Client: A phenylalanine sits on a helix in the middle of this site, with a strand running nearby. The target is a PqqD family protein from Motilibacter, possibly a single domain of it, and the binder is a nanobody.

Target: MRIRSDGLAARSFDAETVVLDLEKSQYLTLNETGSLLYELLRQERTMDELVDAVVAEYNVDRVIAMRDVEAFVGSLREHGLLTGSDVLA

Starting nanobody: QVQLVESGGGLVQAEGSLRLSCLVSGDIFANSGEGWYRQAPGKQREFVARIYSSGIAFYADSVRGRFTISKDNSKKTLYLQMGSLQPEDTAVYYCRLKYRRPYWGQGTQVTVSS

Modelled complex:
């Protein structure tokens, strides 16, 4: 899975990210963890890779990290930002 | 049983600010994306903003840079901070929570005078 490459403009400040989505006419804000995941998803990633990155960066329990990453990916899917192998899932 | 109660609407001059609140009764507040929608007279209900438990927030382009959604899980309250209000923002604002199905509040009127 990855984030759509076209129609997005992102700017980061204070470990947070603002993304303008010209294709879907929407605007999104990402906290520190969401900014990490956004950057990783500019390339094709698996759920395990995303979860591993969160565990490594924040030293949190893997079960908690998996729930948070799943919620994040689910929000991107609902708002039409995902592409790649898991778009239909 | 889930109930959503909006408050904070009213009459405000253009360029003014309002903060809407949505108190959620019941134990399901933090289970899905919560959001705000609005409906102006003669128009379809439109998406305004949604926030997810991960902290990611989505906004309609029409409110870009003017509105901020937030939530307080301890108070079971969803907020919409509205700034730089314009007459075009005049609408009934609805709180929405989705848990298996959508739940809607009764709405709060926001009227922006020129």
């Amino acid at each position: 899975m990855r984030i759509r490459s076209d129609g997005l403009a992102a700017r980061s400040f204070d470990a947070e990210t603002v993304v303008l989505d010209l294709e879907k006419s929407q605007y999104l804000t990402l906290n520190e963890t969401g900014s990490l995941l956004y950057e990783l998803l500019r390339q094709e990633r698996t759920m395990d890779e995303l979860v591993d990155a969160v565990v490594a960066e924040y030293n949190v329990d893997r079960v908690i990290a998996m729930r948070d990453v799943e919620a994040f990916v689910g929000s991107l899917r609902e708002h039409g930002l995902l592409t790649g192998s898991d778009v239909l899932a | 049983q889930v109930q959503l109660v909006e408050s904070g609407g009213g009459l405000v001059q253009a360029e003014g600010s309002l903060r809407l609140s949505c108190l959620v009764s019941g134990d399901i507040f933090a289970n899905s994306g919560e959001g705000w929608y609005r409906q102006a007279p003669g128009k379809q209900r439109e998406f305004v903003a949604r926030i997810y438990s991960s902290g990611i927030a989505f906004y309609a382009d029409s409110v870009r840079g003017r509105f901020t959604i937030s939530k307080d899980n301890s108070k079971k309250t969803l907020y919409l901070q509205m700034g730089s209000l314009q007459p075009e923002d005049t609408a009934v604002y609805y709180c929405r929570l989705k848990y298996r199905r959508p739940y809607w509040g009764q709405g709060t009127q926001v009227t922006v005078s020129s």

Where do they meet?

Consultant: Mostly along the binder's CDR2. Its I56 rests on that phenylalanine, target F72, its A57 and Y59 pair backbones with the target's strand, and its R50 and Y52 reach target E78 and H79. Numbering is sequential along each chain, without an antibody scheme. Every structure and outcome here is computed, and nothing is measured.

Client: Each swap is in the binder, and the best design so far is the baseline. What does S54G do?

Consultant: It is predicted to be strongly beneficial and becomes the baseline. Serine's backbone bond to target N31 gives way to light glycine contacts around target G34, D68 and F72. Binder G55 now bonds backbone to backbone with target N31, and binder F58 reaches target Q26. Glycine probably lets the turn settle closer.

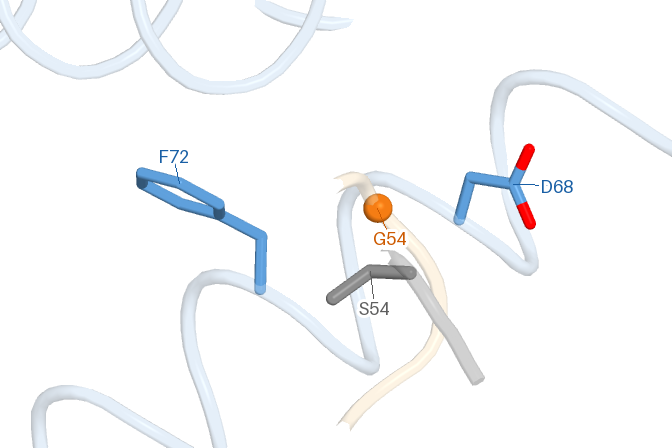
S54G beside target D68 and F72, with the old side chain gray, the new one orange and target residues blue. Throughout, dashed lines are the polar contacts of just the one model drawn; the text counts only contacts that most of the models share.

Client: And I56M, F58I and R101G together?

Consultant: That variant scores far below the baseline, with no reliable placement on the target. Binder I56 and F58 both normally lean on target L28 and its surroundings, while R101 in CDR3 has no steady partner. Disturbing the packing may matter, but no swap is isolated.

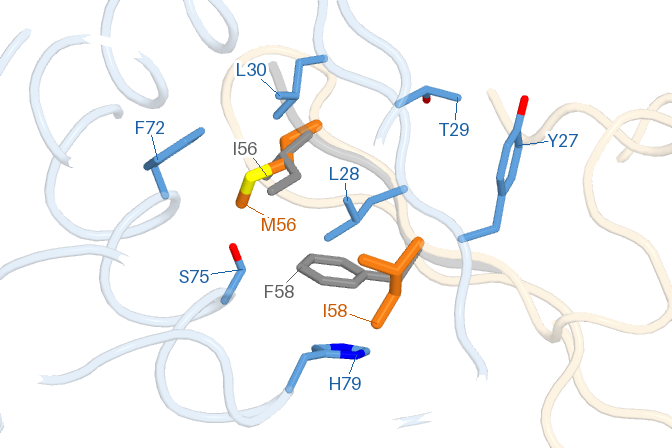
F58I and I56M laid onto the earlier pose, with target L28, F72 and H79.

Client: What about S53F, G55T and I56L?

Consultant: They are predicted to be strongly deleterious, leaving the docking uncertain. In the baseline, binder S53 grazes target D68, A71 and F72, G55 bonds to target N31, and I56 fills a hydrophobic patch. Added bulk could crowd this turn.

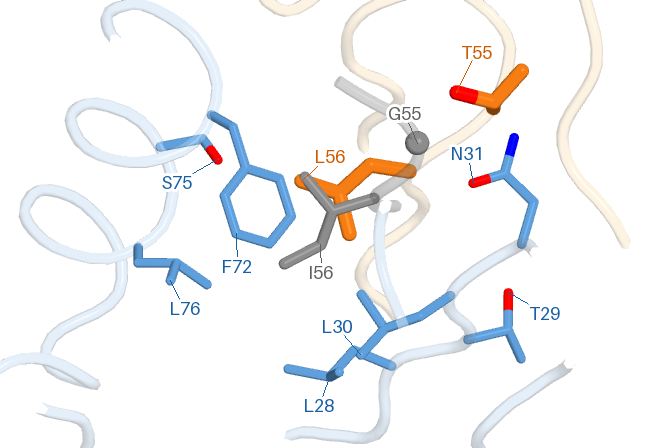
I56L and G55T near target L30, N31 and F72.

Client: Y52F on its own?

Consultant: It scores far below the baseline, and no trustworthy complex emerges. Tyrosine lies against target S75 and H79 and hydrogen-bonds to target E78 and H79. Phenylalanine lacks only the hydroxyl, suggesting that this spot needs a polar group.

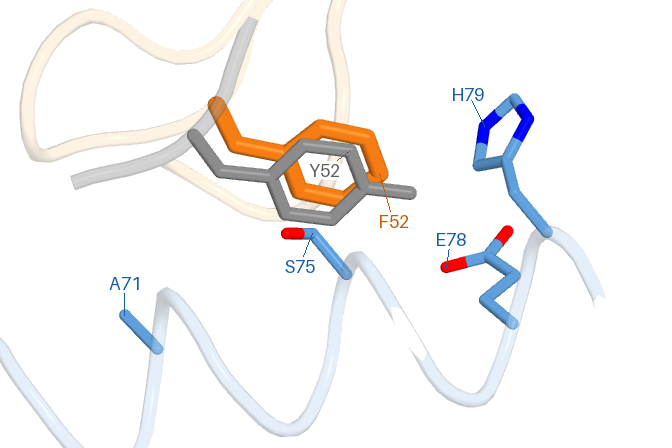
Y52F with target A71, S75, E78 and H79.

Client: How do S53I, I56L and F58L fare?

Consultant: The set is predicted to be strongly deleterious, with no dependable binding mode. Two swaps reshape the side chains covering target L28, and the other enlarges the serine near target D68. Staying hydrophobic at 56 and 58 is apparently not enough.

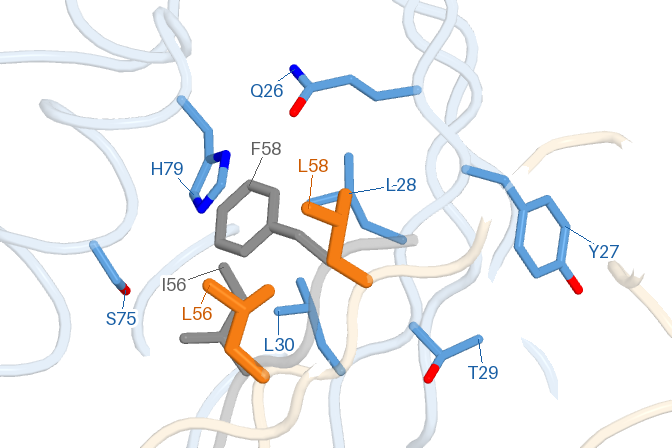
I56L and F58L near target L28, L30 and H79.

Client: Suppose the only swap is I56M.

Consultant: It scores far below the baseline, and the pose becomes uncertain. Isoleucine nestles against target L28, L30 and F72. Longer, unbranched methionine seems to fit poorly with the binder's present neighboring residues.

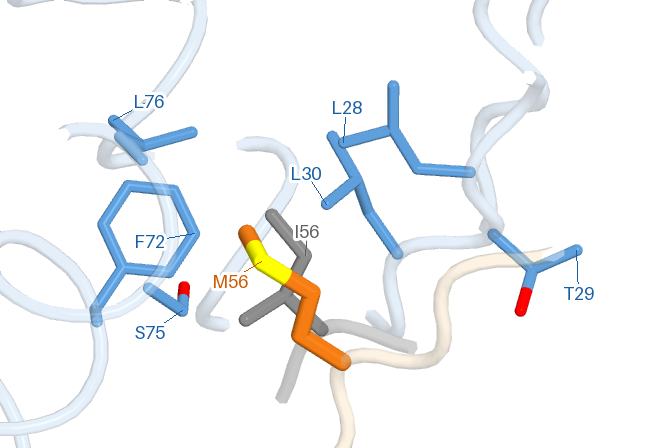
I56M facing target L28, L30 and F72.

Client: What happens with S32N, R50N and F58I?

Consultant: This variant scores above the baseline and replaces it. Binder position 50 gives up its salt bridge to target E78 but still bonds to target H79, and R96 in CDR3 takes over the bridge. Binder I58 keeps target Q26, L28 and H79 while releasing S75 and L81, and N32 in CDR1 just brushes target E78. The handover may help, though the swaps share the credit.

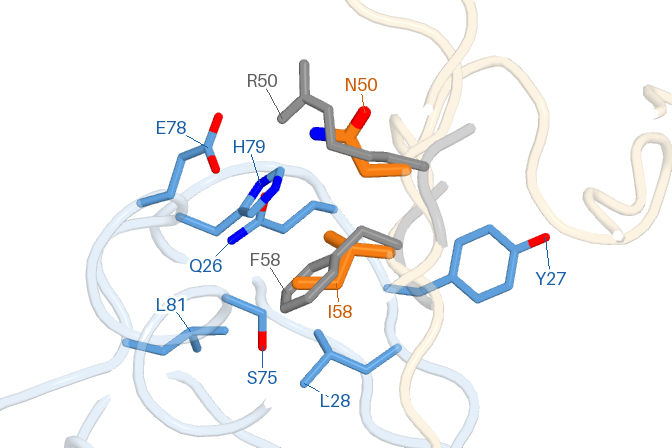
F58I and R50N with target L28, E78 and H79.

Client: Take S53E, I56L and Y59S.

Consultant: Together they are predicted to be strongly deleterious, and no convincing pose remains. Glutamate would bring negative charge near target D68, serine removes the ring resting on target Y27, and leucine alters the fit against target F72. Any could contribute.

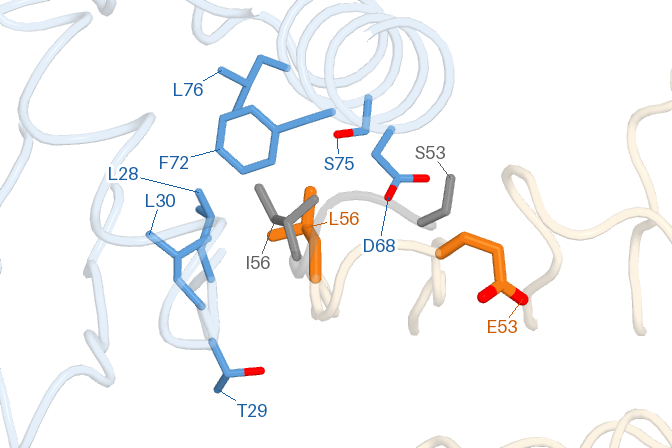
I56L and S53E near target L28, D68 and F72.

Client: And Y52N, I56M and R100S?

Consultant: The combination is predicted to be beneficial and is carried forward. Binder N52 trades tyrosine's bonds to target E78 and H79 for one to S75, and touches A71. Methionine keeps isoleucine's partners and adds target S75 and L76. In CDR1, F29 now meets target R67, and N32 engages target G74 and S75. Binder N50 loses its bond to target H79, and position 100 still has no steady contact. Since I56M alone scores poorly earlier, smaller neighbors at 52 and 58 may be making room for it.

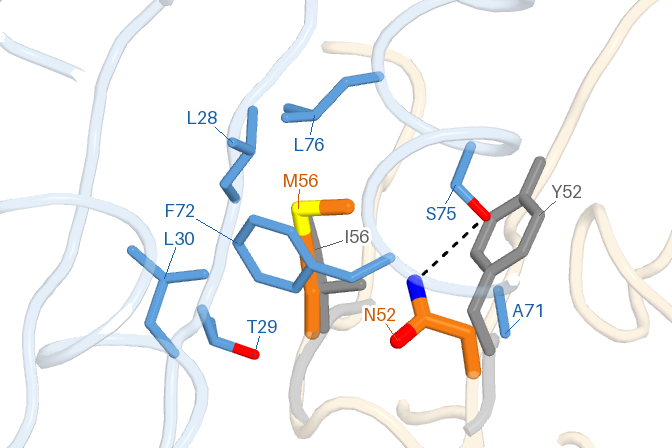
I56M and Y52N with target A71, F72, S75 and L76.

Client: What of F29L, N31S and G55P?

Consultant: They score far below the baseline. Leucine loses the ring's contacts with target R67 and A71, and binder position 31 no longer grazes that helix. Proline keeps the bond to target N31 and touches target F72, but binder N32 and S53 lose their bonds to target E78 and D68. A few new hydrogen bonds apparently cannot offset a loosened CDR1.

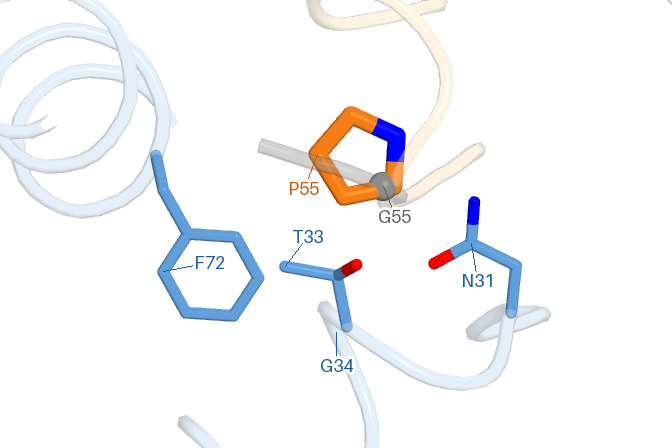
G55P beside target N31, T33, G34 and F72.

Client: How about G55L, A57Y and Y59D?

Consultant: These are predicted to be strongly deleterious. All three positions keep their backbone bonds, with leucine adding contact to target T33, D68 and F72, and tyrosine to target T29. However, aspartate cannot cover target Y27 as the ring does, binder G54 loses its bond to target G34, and CDR1 contacts slip. The bulk may displace the turn.

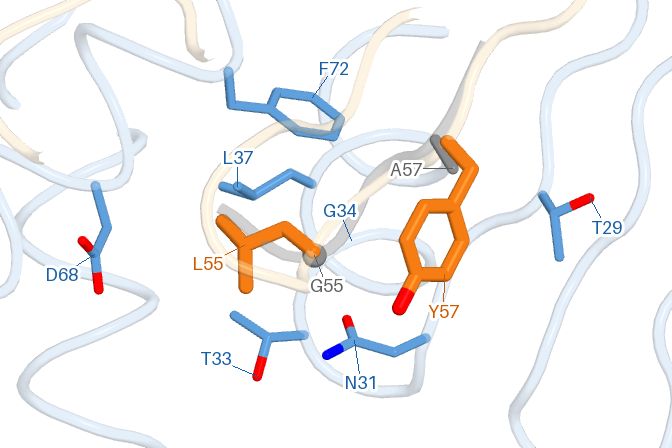
G55L and A57Y with target T29, N31, D68 and F72.

Client: Consider N52T, M56L and K98V.

Consultant: That variant scores below the baseline. Threonine still touches target A71 but loses the bond to S75, and leucine also falls short of target S75. Valine gives up lysine's faint contact with target E78. Backbone bonds from binder N32 and G54 disappear too, so a weaker hold around target S75 is a plausible cause.

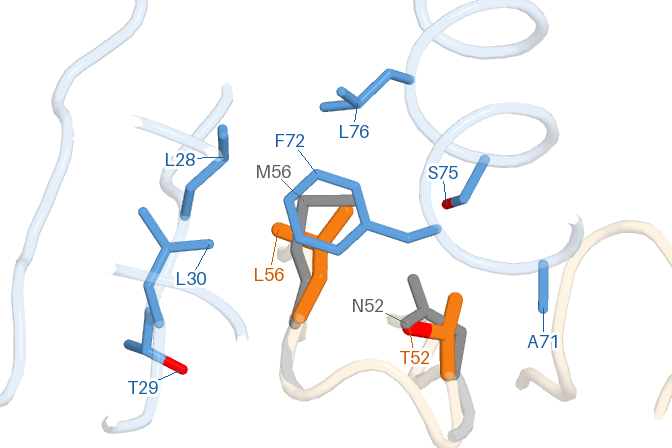
M56L and N52T near target A71, S75 and L76.

Client: G55R alone?

Consultant: It is predicted to be strongly deleterious. The backbone bond to target N31 goes, and arginine only skims target N31 and T33. CDR1 also loses contacts with target R67, G74 and S75. The turn probably accommodates glycine best.

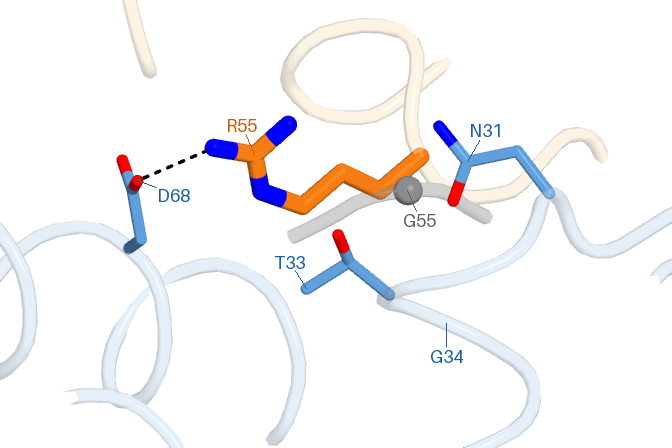
G55R beside target N31, T33, G34 and D68.

Client: What does R96F do?

Consultant: It scores far below the baseline. The salt bridge to target E78 vanishes, phenylalanine finds no steady partner, and the same CDR1 contacts go. That charge pair seems to steady more than its own corner.

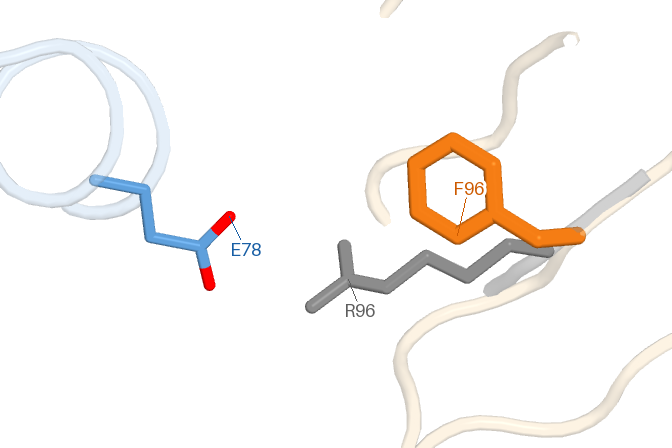
R96F with target E78.

Client: And F29H?

Consultant: It is predicted to be neutral, so the baseline keeps phenylalanine. Histidine still lies against target R67 and adds a hydrogen bond to it, but contact with target A71 and binder N32's bond to target E78 are lost. The changes may cancel, with either flat ring suiting the arginine.

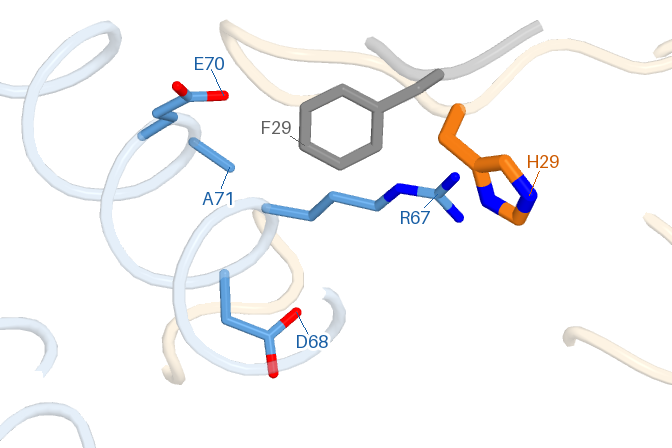
F29H near target R67, D68, E70 and A71.

Client: What about G54S, A57N and R96Q?

Consultant: They score far below the baseline. Serine presses on target D68 and F72 in place of glycine's bond to target G34, while asparagine preserves the backbone pairing with target T29. Glutamine drops the bridge to target E78, and although binder K98 picks it up, CDR1 contacts weaken. This agrees with the single swaps at 54 and 96.

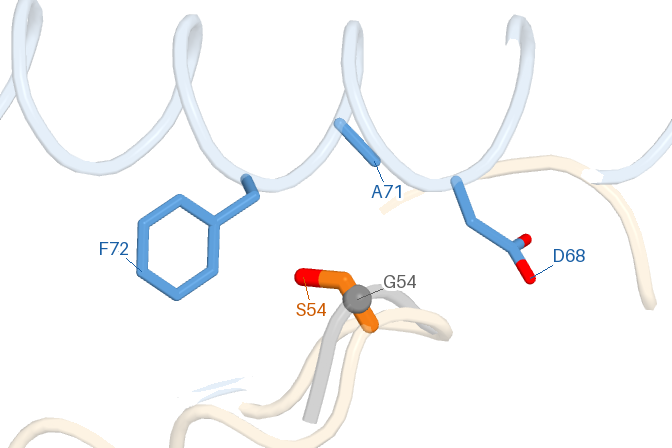
G54S beside target D68, A71 and F72.

Client: Which design comes out best overall?

Consultant: The one carrying S32N, R50N, Y52N, S54G, I56M, F58I and R100S. It scores far above the start, with a confidently predicted interface.

Final nanobody: QVQLVESGGGLVQAEGSLRLSCLVSGDIFANNGEGWYRQAPGKQREFVANINSGGMAIYADSVRGRFTISKDNSKKTLYLQMGSLQPEDTAVYYCRLKYSRPYWGQGTQVTVSS

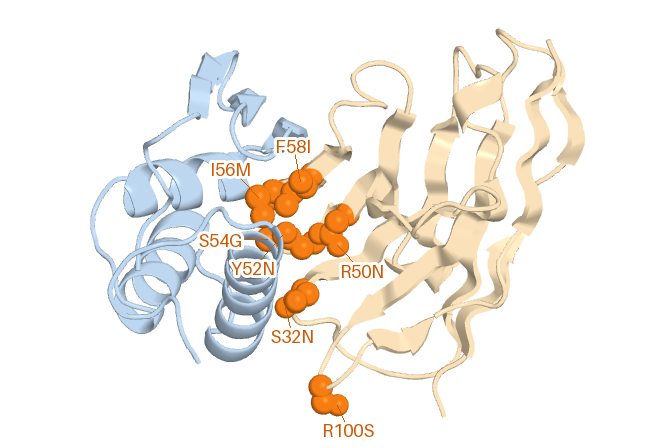
The final complex, with the target pale blue, the binder pale orange and side chains that differ from the start as orange spheres.

Client: So what does this target want from a binder?

Consultant: The predictions favor backbone pairing with the target's strand through binder 57, 59 and 61, with Y59 lying on target Y27, and glycines at 54 and 55 fitting against target G34 and N31. They favor hydrophobic side chains at 56 and 58 over target L28, F72 and H79, with methionine at 56 only alongside the accompanying swaps. Around target S75 they favor asparagines at 32, 50 and 52, plus arginine at 96 for target E78 and a flat ring at 29 for target R67. They disfavor bulk at 53 to 55, a purely nonpolar ring at 52 and losing the charge at 96, and every variant with leucine at 56 scores below its baseline, though that swap never comes alone.